User: The target is an SMI1/KNR4 family protein from Treponema, possibly just one domain of it.

Target sequence: MKRIYIDCIKHFHNRQRPNKILKDTVTSYYIEQGLSLPEGYHELIYDYSKIDINTVDDDMLACMYWDCPILSDEFICYCLPRFLIKVLEDGSDYCLFIRLNEFNFEELSYNDCNILLRLIKEMSVDEELIIENKGN

Starting minibinder: MTKRELARRIVRKYVAEVPGFSPEEKEVLTDQKTDVLVKLPTDDPDELEAAARNYFRVRKKRAEAR

The predicted pose of the binder on its target:
Amino acid sequence: MKRIYIDCIKHFHNRQRPNKILKDTVTSYYIEQGLSLPEGYHELIYDYSKIDINTVDDDMLACMYWDCPILSDEFICYCLPRFLIKVLEDGSDYCLFIRLNEFNFEELSYNDCNILLRLIKEMSVDEELIIENKGN
Amino acid sequence: MTKRELARRIVRKYVAEVPGFSPEEKEVLTDQKTDVLVKLPTDDPDELEAAARNYFRVRKKRAEAR
């Protein structure tokens, strides 16, 4: 369990912050209808375009984790080392697990795809154990 | 009541005050954040409230810094 998390933290460490903040499905919903992106999403883009993942405090990190469902694949990969440390500390991986399963793996490099799929597989085992214990 | 019903009530209270979204968009945001809150490893209403309060507090703090 912890080994693949550590390997993934090392693999994604020190990546550059991407320009794309929101995932395509969020923005395309508005564009395809001829609608403007909500002001609240413009504000989120503004805030996240200037953070440094290595220096954000725990409150901000938790806030960013809550935004996983709307963040781009690229932005998730940028945050992933800090997100995985948070998961190892508090055990709350389900939001990240769901979001990682939504990745467009066809656009990832071989190495990125390989390590993320191994991470997802490990997370799926952990989530099955959590569900079984709650059911008892 | 279910954890989801509780989480939705908590989230909706905070979303009502978030600027930059229409009422329709606020319902989408409420659903998104309810899903997040339900996934936290706690059923304690006070811990769920504190988590939601912290998220929206940080969001408001960023808005004030802008």
């Amino acid at each position: 369990m912890k080994r693949i998390y550590i390997d993934c933290i090392k693999h994604f460490h020190n990546r550059q912050r991407p320009n794309k903040i929101l995932k395509d499905t969020v923005t395309s919903y508005y564009i395809e209808q001829g609608l403007s992106l909500p002001e609240g999403y413009h504000e989120l883009i503004y805030d996240y375009s200037k953070i440094d993942i290595n220096t954000v405090d725990d409150d901000m990190l938790a806030c960013m984790y809550w935004d996983c469902p709307i963040l781009s694949d690229e932005f998730i990969c940028y945050c992933l080392p800090r997100f995985l440390i948070k998961v190892l500390e508090d055990g709350s991986d389900y939001c990240l697990f769901i979001r990682l399963n939504e990745f467009n793996f066809e656009e990832l490099s071989y190495n990125d795809c390989n390590i993320l799929l191994r991470l997802i597989k490990e997370m799926s085992v952990d989530e099955e154990l959590i569900i079984e214990n709650k059911g008892n | 009541m279910t954890k989801r019903e509780l989480a939705r009530r908590i989230v909706r209270k905070y979303v009502a005050e978030v600027p930059g979204f229409s009422p329709e968009e606020k319902e989408v945001l409420t659903d998104q954040k309810t899903d997040v809150l339900v996934k936290l490893p706690t059923d304690d209403p006070d811990e769920l409230e504190a988590a939601a309060r912290n998220y929206f507090r940080v969001r408001k703090k960023r808005a004030e810094a802008r």

Model: Every structure and outcome here is a computed prediction, with nothing measured in a lab.

User: Do P to F at position 19 and Q to M at position 32 make a better binder than the starting design?

Model: No, the prediction is a far poorer binder. In the starting binder, loop residue P19 grazes target G40 and E43, while Q32 in helix 2 hydrogen-bonds to target Y41. Methionine lacks that amide, and phenylalanine adds bulk while freeing the loop's backbone. No reliable pose emerges, and neither mutation can be singled out.

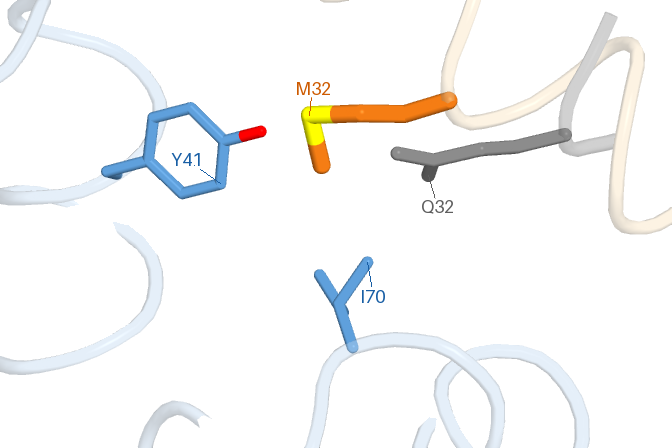
Q to M at position 32 near target Y41 and I70, with the old side chain gray, the new one orange and target residues blue. The close-ups each come from a single predicted structure, whose polar contacts are dashed; only those that persist from model to model count as bonds in the text.

User: Does Y to K at position 55 undermine what the incumbent does well?

Model: Yes, it severely undermines predicted binding. The binder's Y55, in helix 3, rests against target C63, W66 and D67 and hydrogen-bonds to D67. With lysine, the binder cannot be placed confidently. A positive charge might suit D67, but probably cannot replace the ring's broad surface.

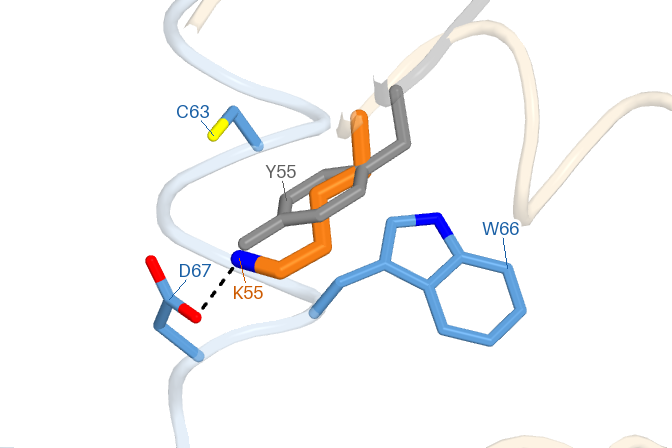
Y to K at position 55, with target C63, W66 and D67.

User: Does V to A at position 18 weaken binding?

Model: No, it strengthens predicted binding, and this design becomes the incumbent. Neither side chain at this loop position keeps contact with the target. Elsewhere, binder R59 gains a salt bridge to target D47, while binder R62 stops leaning on target Y48. The smaller residue may let the binder settle differently.

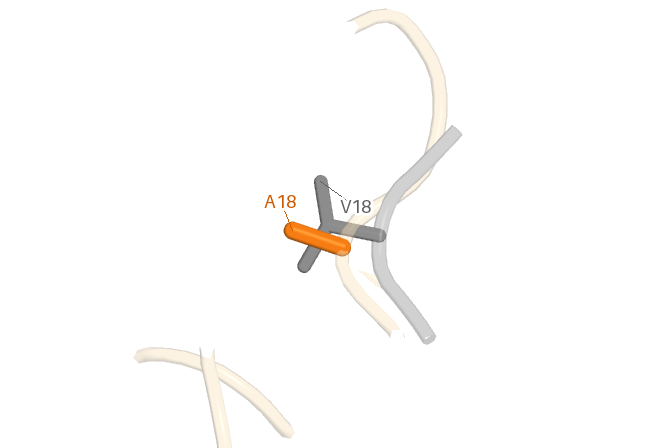
V to A at position 18, with no target residue near enough to draw.

User: How does E to I at position 25 affect recognition of the target?

Model: Predicted recognition suffers greatly. Binder E25, in helix 2, lies against target P38, and the isoleucine version has no dependable pose. Although a hydrophobic residue seems a reasonable partner for proline, this spot may need glutamate's flexible reach or polar tip.

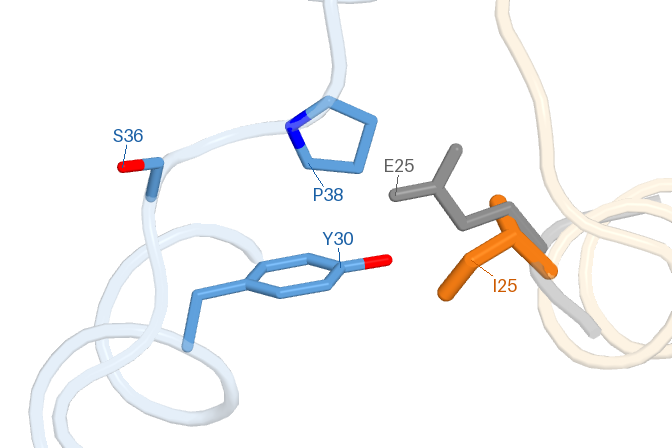
E to I at position 25, with target Y30, S36 and P38.

User: Is complex formation favoured or disfavoured by K to A at position 33 with R to K at position 62?

Model: Strongly disfavoured, in the prediction. Binder K33 in helix 2 lies along target W66 and forms a salt bridge with D67. Binder R62 in helix 3 pairs with target D47 and touches M60. Alanine removes both reach and charge, while lysine keeps the charge with fewer hydrogen-bonding options. No convincing pose remains, and either mutation could be responsible.

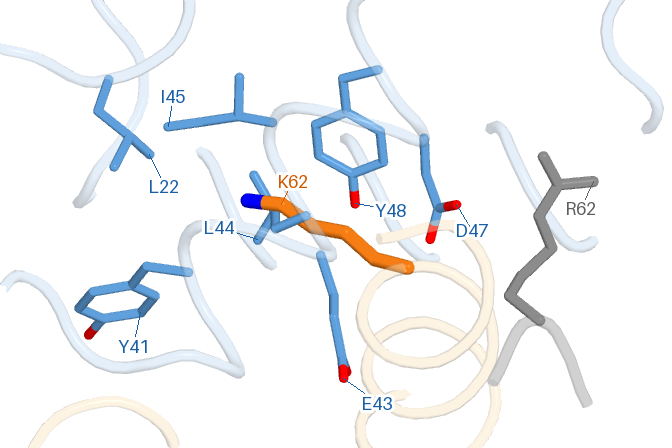
R to K at position 62, laid onto the earlier design's pose, with target residues including L44, D47 and Y48.

User: Does P to D at position 19 leave affinity intact?

Model: No, predicted affinity drops. Aspartate loses proline's light touch on target G40 and E43. The binder also loses Q32's contact with target I70 and R59's salt bridge to target D47. Both replacements at 19 appear in poorer designs, suggesting that proline helps shape this loop.

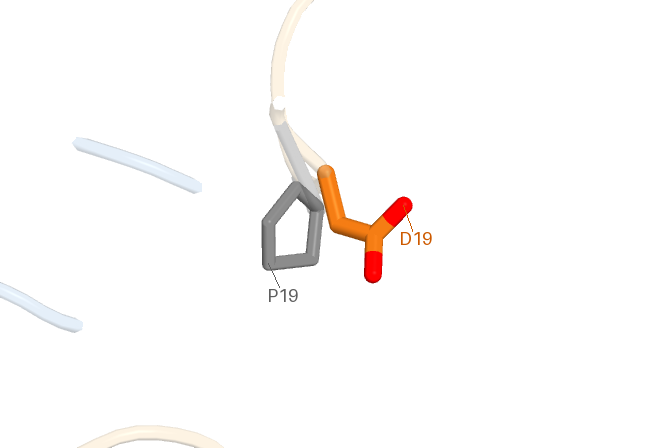
P to D at position 19, with no target residue within drawing range.

User: Does V to I at position 58 give a better binder than the incumbent?

Model: No, it is predicted to be much poorer. Binder V58 in helix 3 fits against target D59, M60 and C63. Isoleucine keeps D59 and C63 but loses M60, and binder Q32 leaves target I70. The extra carbon may crowd a snug site, though these modest shifts hardly explain so large a drop.

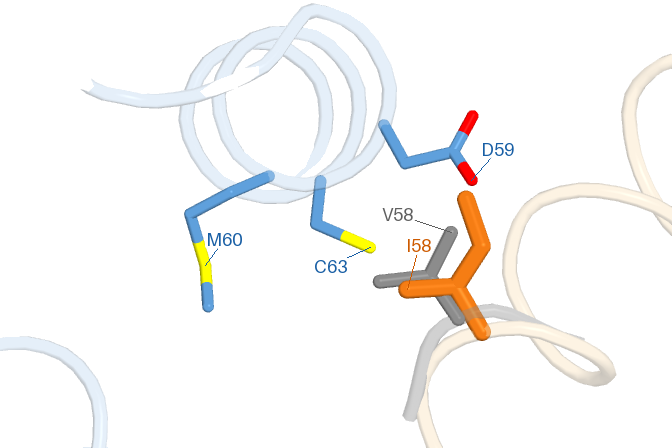
V to I at position 58, with target D59, M60 and C63.

User: Do R to F at position 59 and R to W at position 66 undermine the incumbent's strengths?

Model: Yes, modelled binding is badly undermined. Binder R59 in helix 3 touches target L44 and C63 and pairs with D47. The binder's terminal R66 lies against target E43 and Y46, with salt bridges to E43 and D47. The aromatic version yields no trustworthy pose, plausibly because this acidic patch loses two positive partners.

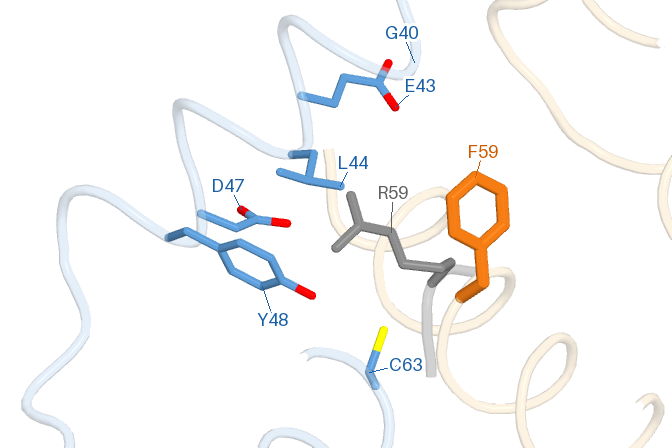
R to F at position 59, with target residues including L44, D47 and C63.

User: Does V to F at position 28 weaken binding?

Model: Yes, predicted binding is far weaker. Binder V28 in helix 2 skims target Y29 and Y30, whereas phenylalanine only brushes target Y41. Binder E25 picks up target Y30, and binder Q32 loses target I70. The ring seems to add bulk without finding a pocket.

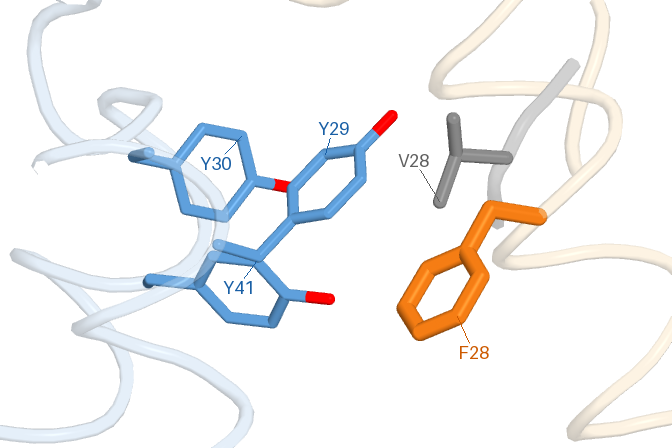
V to F at position 28, with target Y29, Y30 and Y41.

User: What do K to V at position 39 and F to Y at position 56 do to recognition?

Model: Recognition is predicted to suffer heavily. At the binder's position 39, in helix 2, both lysine and valine touch target Y94. At 56, in helix 3, neither ring holds a steady target contact. Binder Q32 and R59 come away from target I70 and C63, respectively. The contacts leave both the size of the loss and its source unclear.

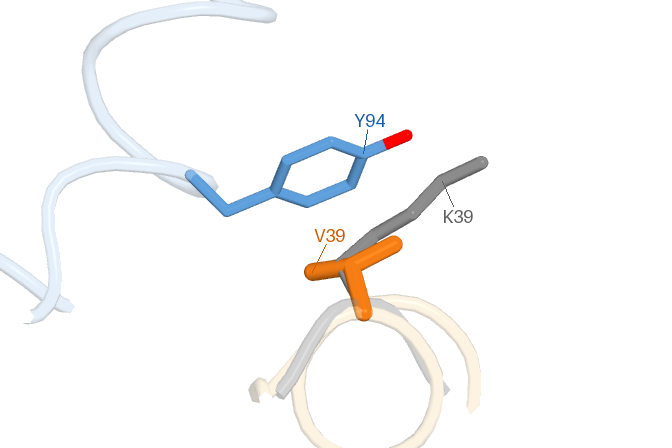
K to V at position 39, with target Y94.

User: Is complex formation favoured or disfavoured by P to K at position 41?

Model: The prediction favours it, so this mutation joins A18 in the incumbent. Binder P41, in a loop, makes a backbone hydrogen bond to target K134. Lysine instead only grazes target S92, D93 and K134, while binder A52 gains contact with target W66. A freer loop or positive charge near D93 may help, though no salt bridge appears.

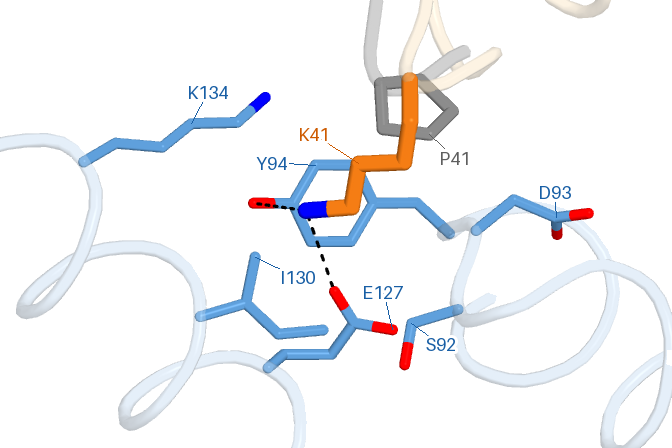
P to K at position 41, with target residues including S92, D93 and K134.

User: Does R to F at position 59, on its own, leave affinity intact?

Model: No, computed affinity falls steeply. Phenylalanine keeps none of arginine's contacts with target L44, C63 and D47. Binder A52 and V58 also lose target W66 and M60, respectively. Binder R62 gains a salt bridge to target D47 and binder K33 a hydrogen bond to target W66's backbone, without compensating. This suggests that 59 needs a long, positive side chain.

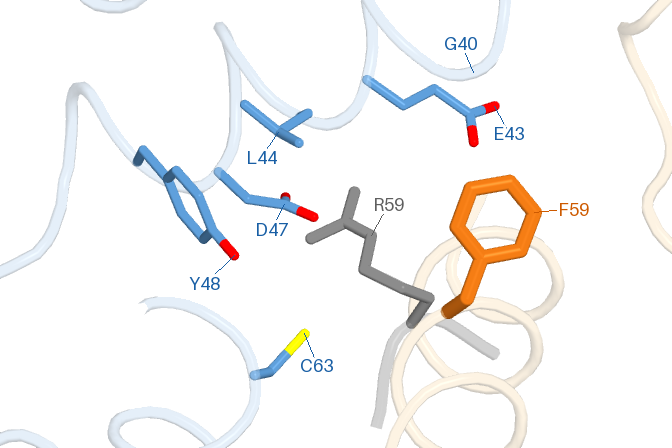
R to F at position 59, with target residues including E43, L44, D47 and C63.

User: Is the version with L to I at position 29 a better binder?

Model: No, it is expected to be far poorer. Binder L29 in helix 2 just reaches target Y41, and isoleucine does not. Binder Q32 moves from target I70 to P69, while binder V36 loses target P69 and binder R62 loses target M60. Binder K33 and K41 gain hydrogen bonds to the target's backbone. Branching nearer the main chain may disturb how this helix sits.

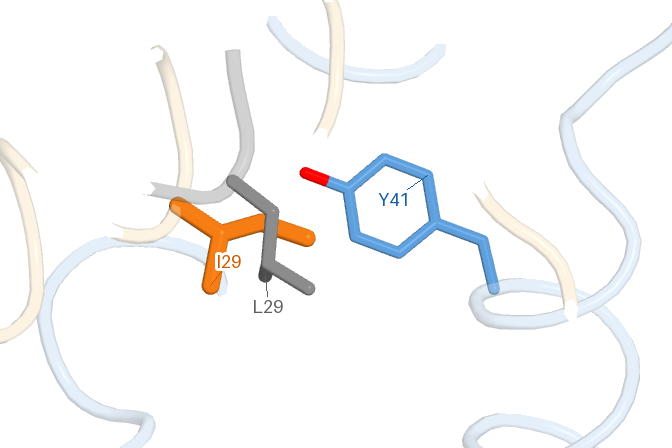
L to I at position 29, with target Y41.

User: Does V to L at position 36 undermine the incumbent's grip?

Model: No, predicted binding keeps pace, and the incumbent stays. Leucine at this helix 2 position retains valine's contacts with target W66 and P69 and adds C95. Binder K33 gains a hydrogen bond to target W66's backbone, and binder Q32 trades target I70 for P69. However, binder K39 and A52 lose target I98 and W66, respectively, so gains and losses seem to cancel.

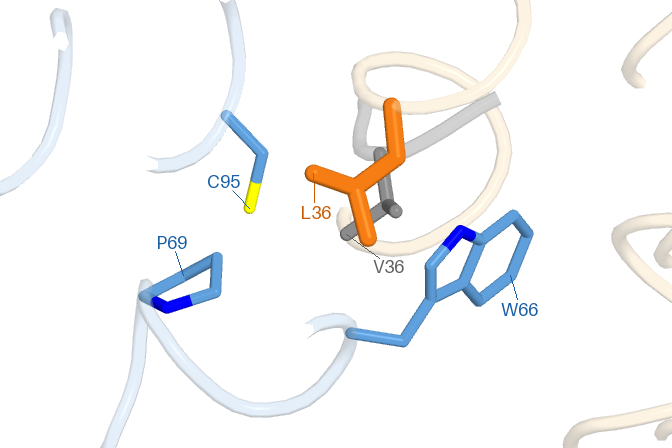
V to L at position 36, with target W66, P69 and C95.

User: Do Y to I at position 55 and R to V at position 66 weaken binding?

Model: Yes, predicted binding weakens sharply. Isoleucine lacks the ring and hydroxyl that binder Y55 sets against target C63, W66 and D67. Valine cannot make binder R66's salt bridges to target E43 and D47. No credible pose results. This fits the earlier loss with lysine at 55, although the two mutations cannot be separated.

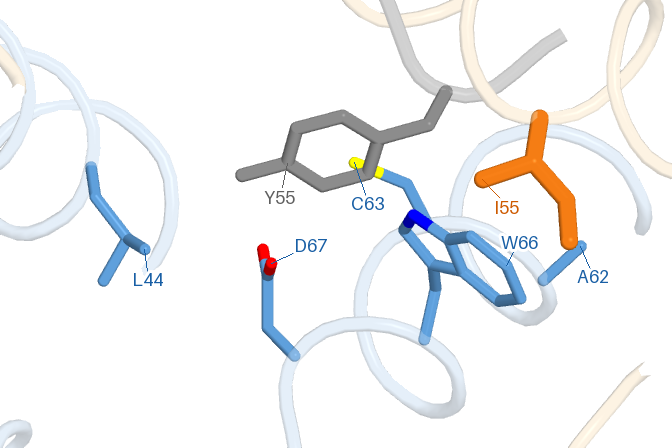
Y to I at position 55, with target residues including C63, W66 and D67.

User: How do L to Q at position 37 and A to P at position 52 affect recognition?

Model: Predicted recognition improves, and both enter the incumbent. In the binder's helix 2, glutamine keeps leucine's contact with target W66 and adds a hydrogen bond to it. In helix 3, proline touches W66 as alanine does. Binder F56 now meets W66 too, and binder N54 hydrogen-bonds to target D59's backbone. Binder V58 loses target D59 and M60, and binder R59 loses target C63. Fuller enclosure of the tryptophan may explain the gain, but neither mutation earns the credit alone.

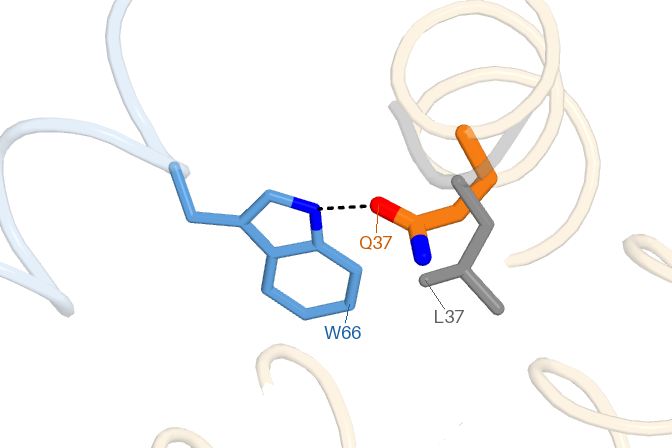
L to Q at position 37, with target W66.

User: Which design is best overall, and what does this target want?

Model: The best carries A18, Q37, K41 and P52, and is predicted to bind far better than the start.

Final sequence: MTKRELARRIVRKYVAEAPGFSPEEKEVLTDQKTDVQVKLKTDDPDELEAAPRNYFRVRKKRAEAR

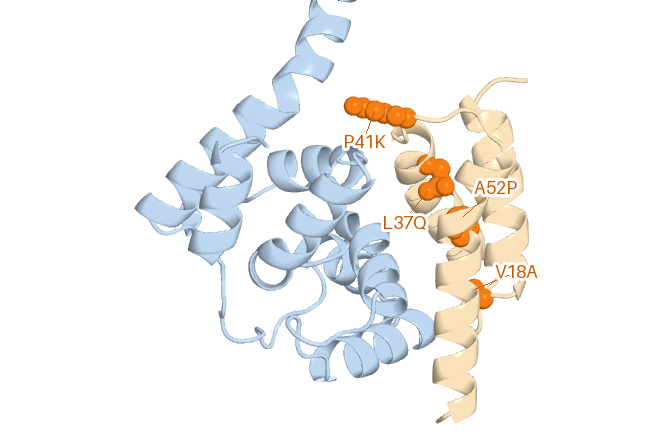
The whole final complex, with the target pale blue, the binder pale orange and side chains that differ from the start as orange spheres.

The predictions favour surrounding target W66 with binder K33, V36, Q37, A51, P52, Y55 and F56. Tyrosine at 55 and lysine at 33 combine packing with polar bonds to target D67, and position 36 accepts valine or leucine.

They also favour arginines facing the target's acidic residues: binder R59, R62 and R66 at D47 and E43, and binder R57 at D59. Of these, only R59 is tested alone. Binder G20 adds backbone hydrogen bonds to target E39 and G40, with binder F21 and E25 resting on target P38.

The predictions argue against trading those arginines for aromatics, removing the binder's ring at 55 or proline at 19, adding bulk at 28, or placing isoleucine at 25, 29 or 58. Even conservative swaps can carry a large predicted cost.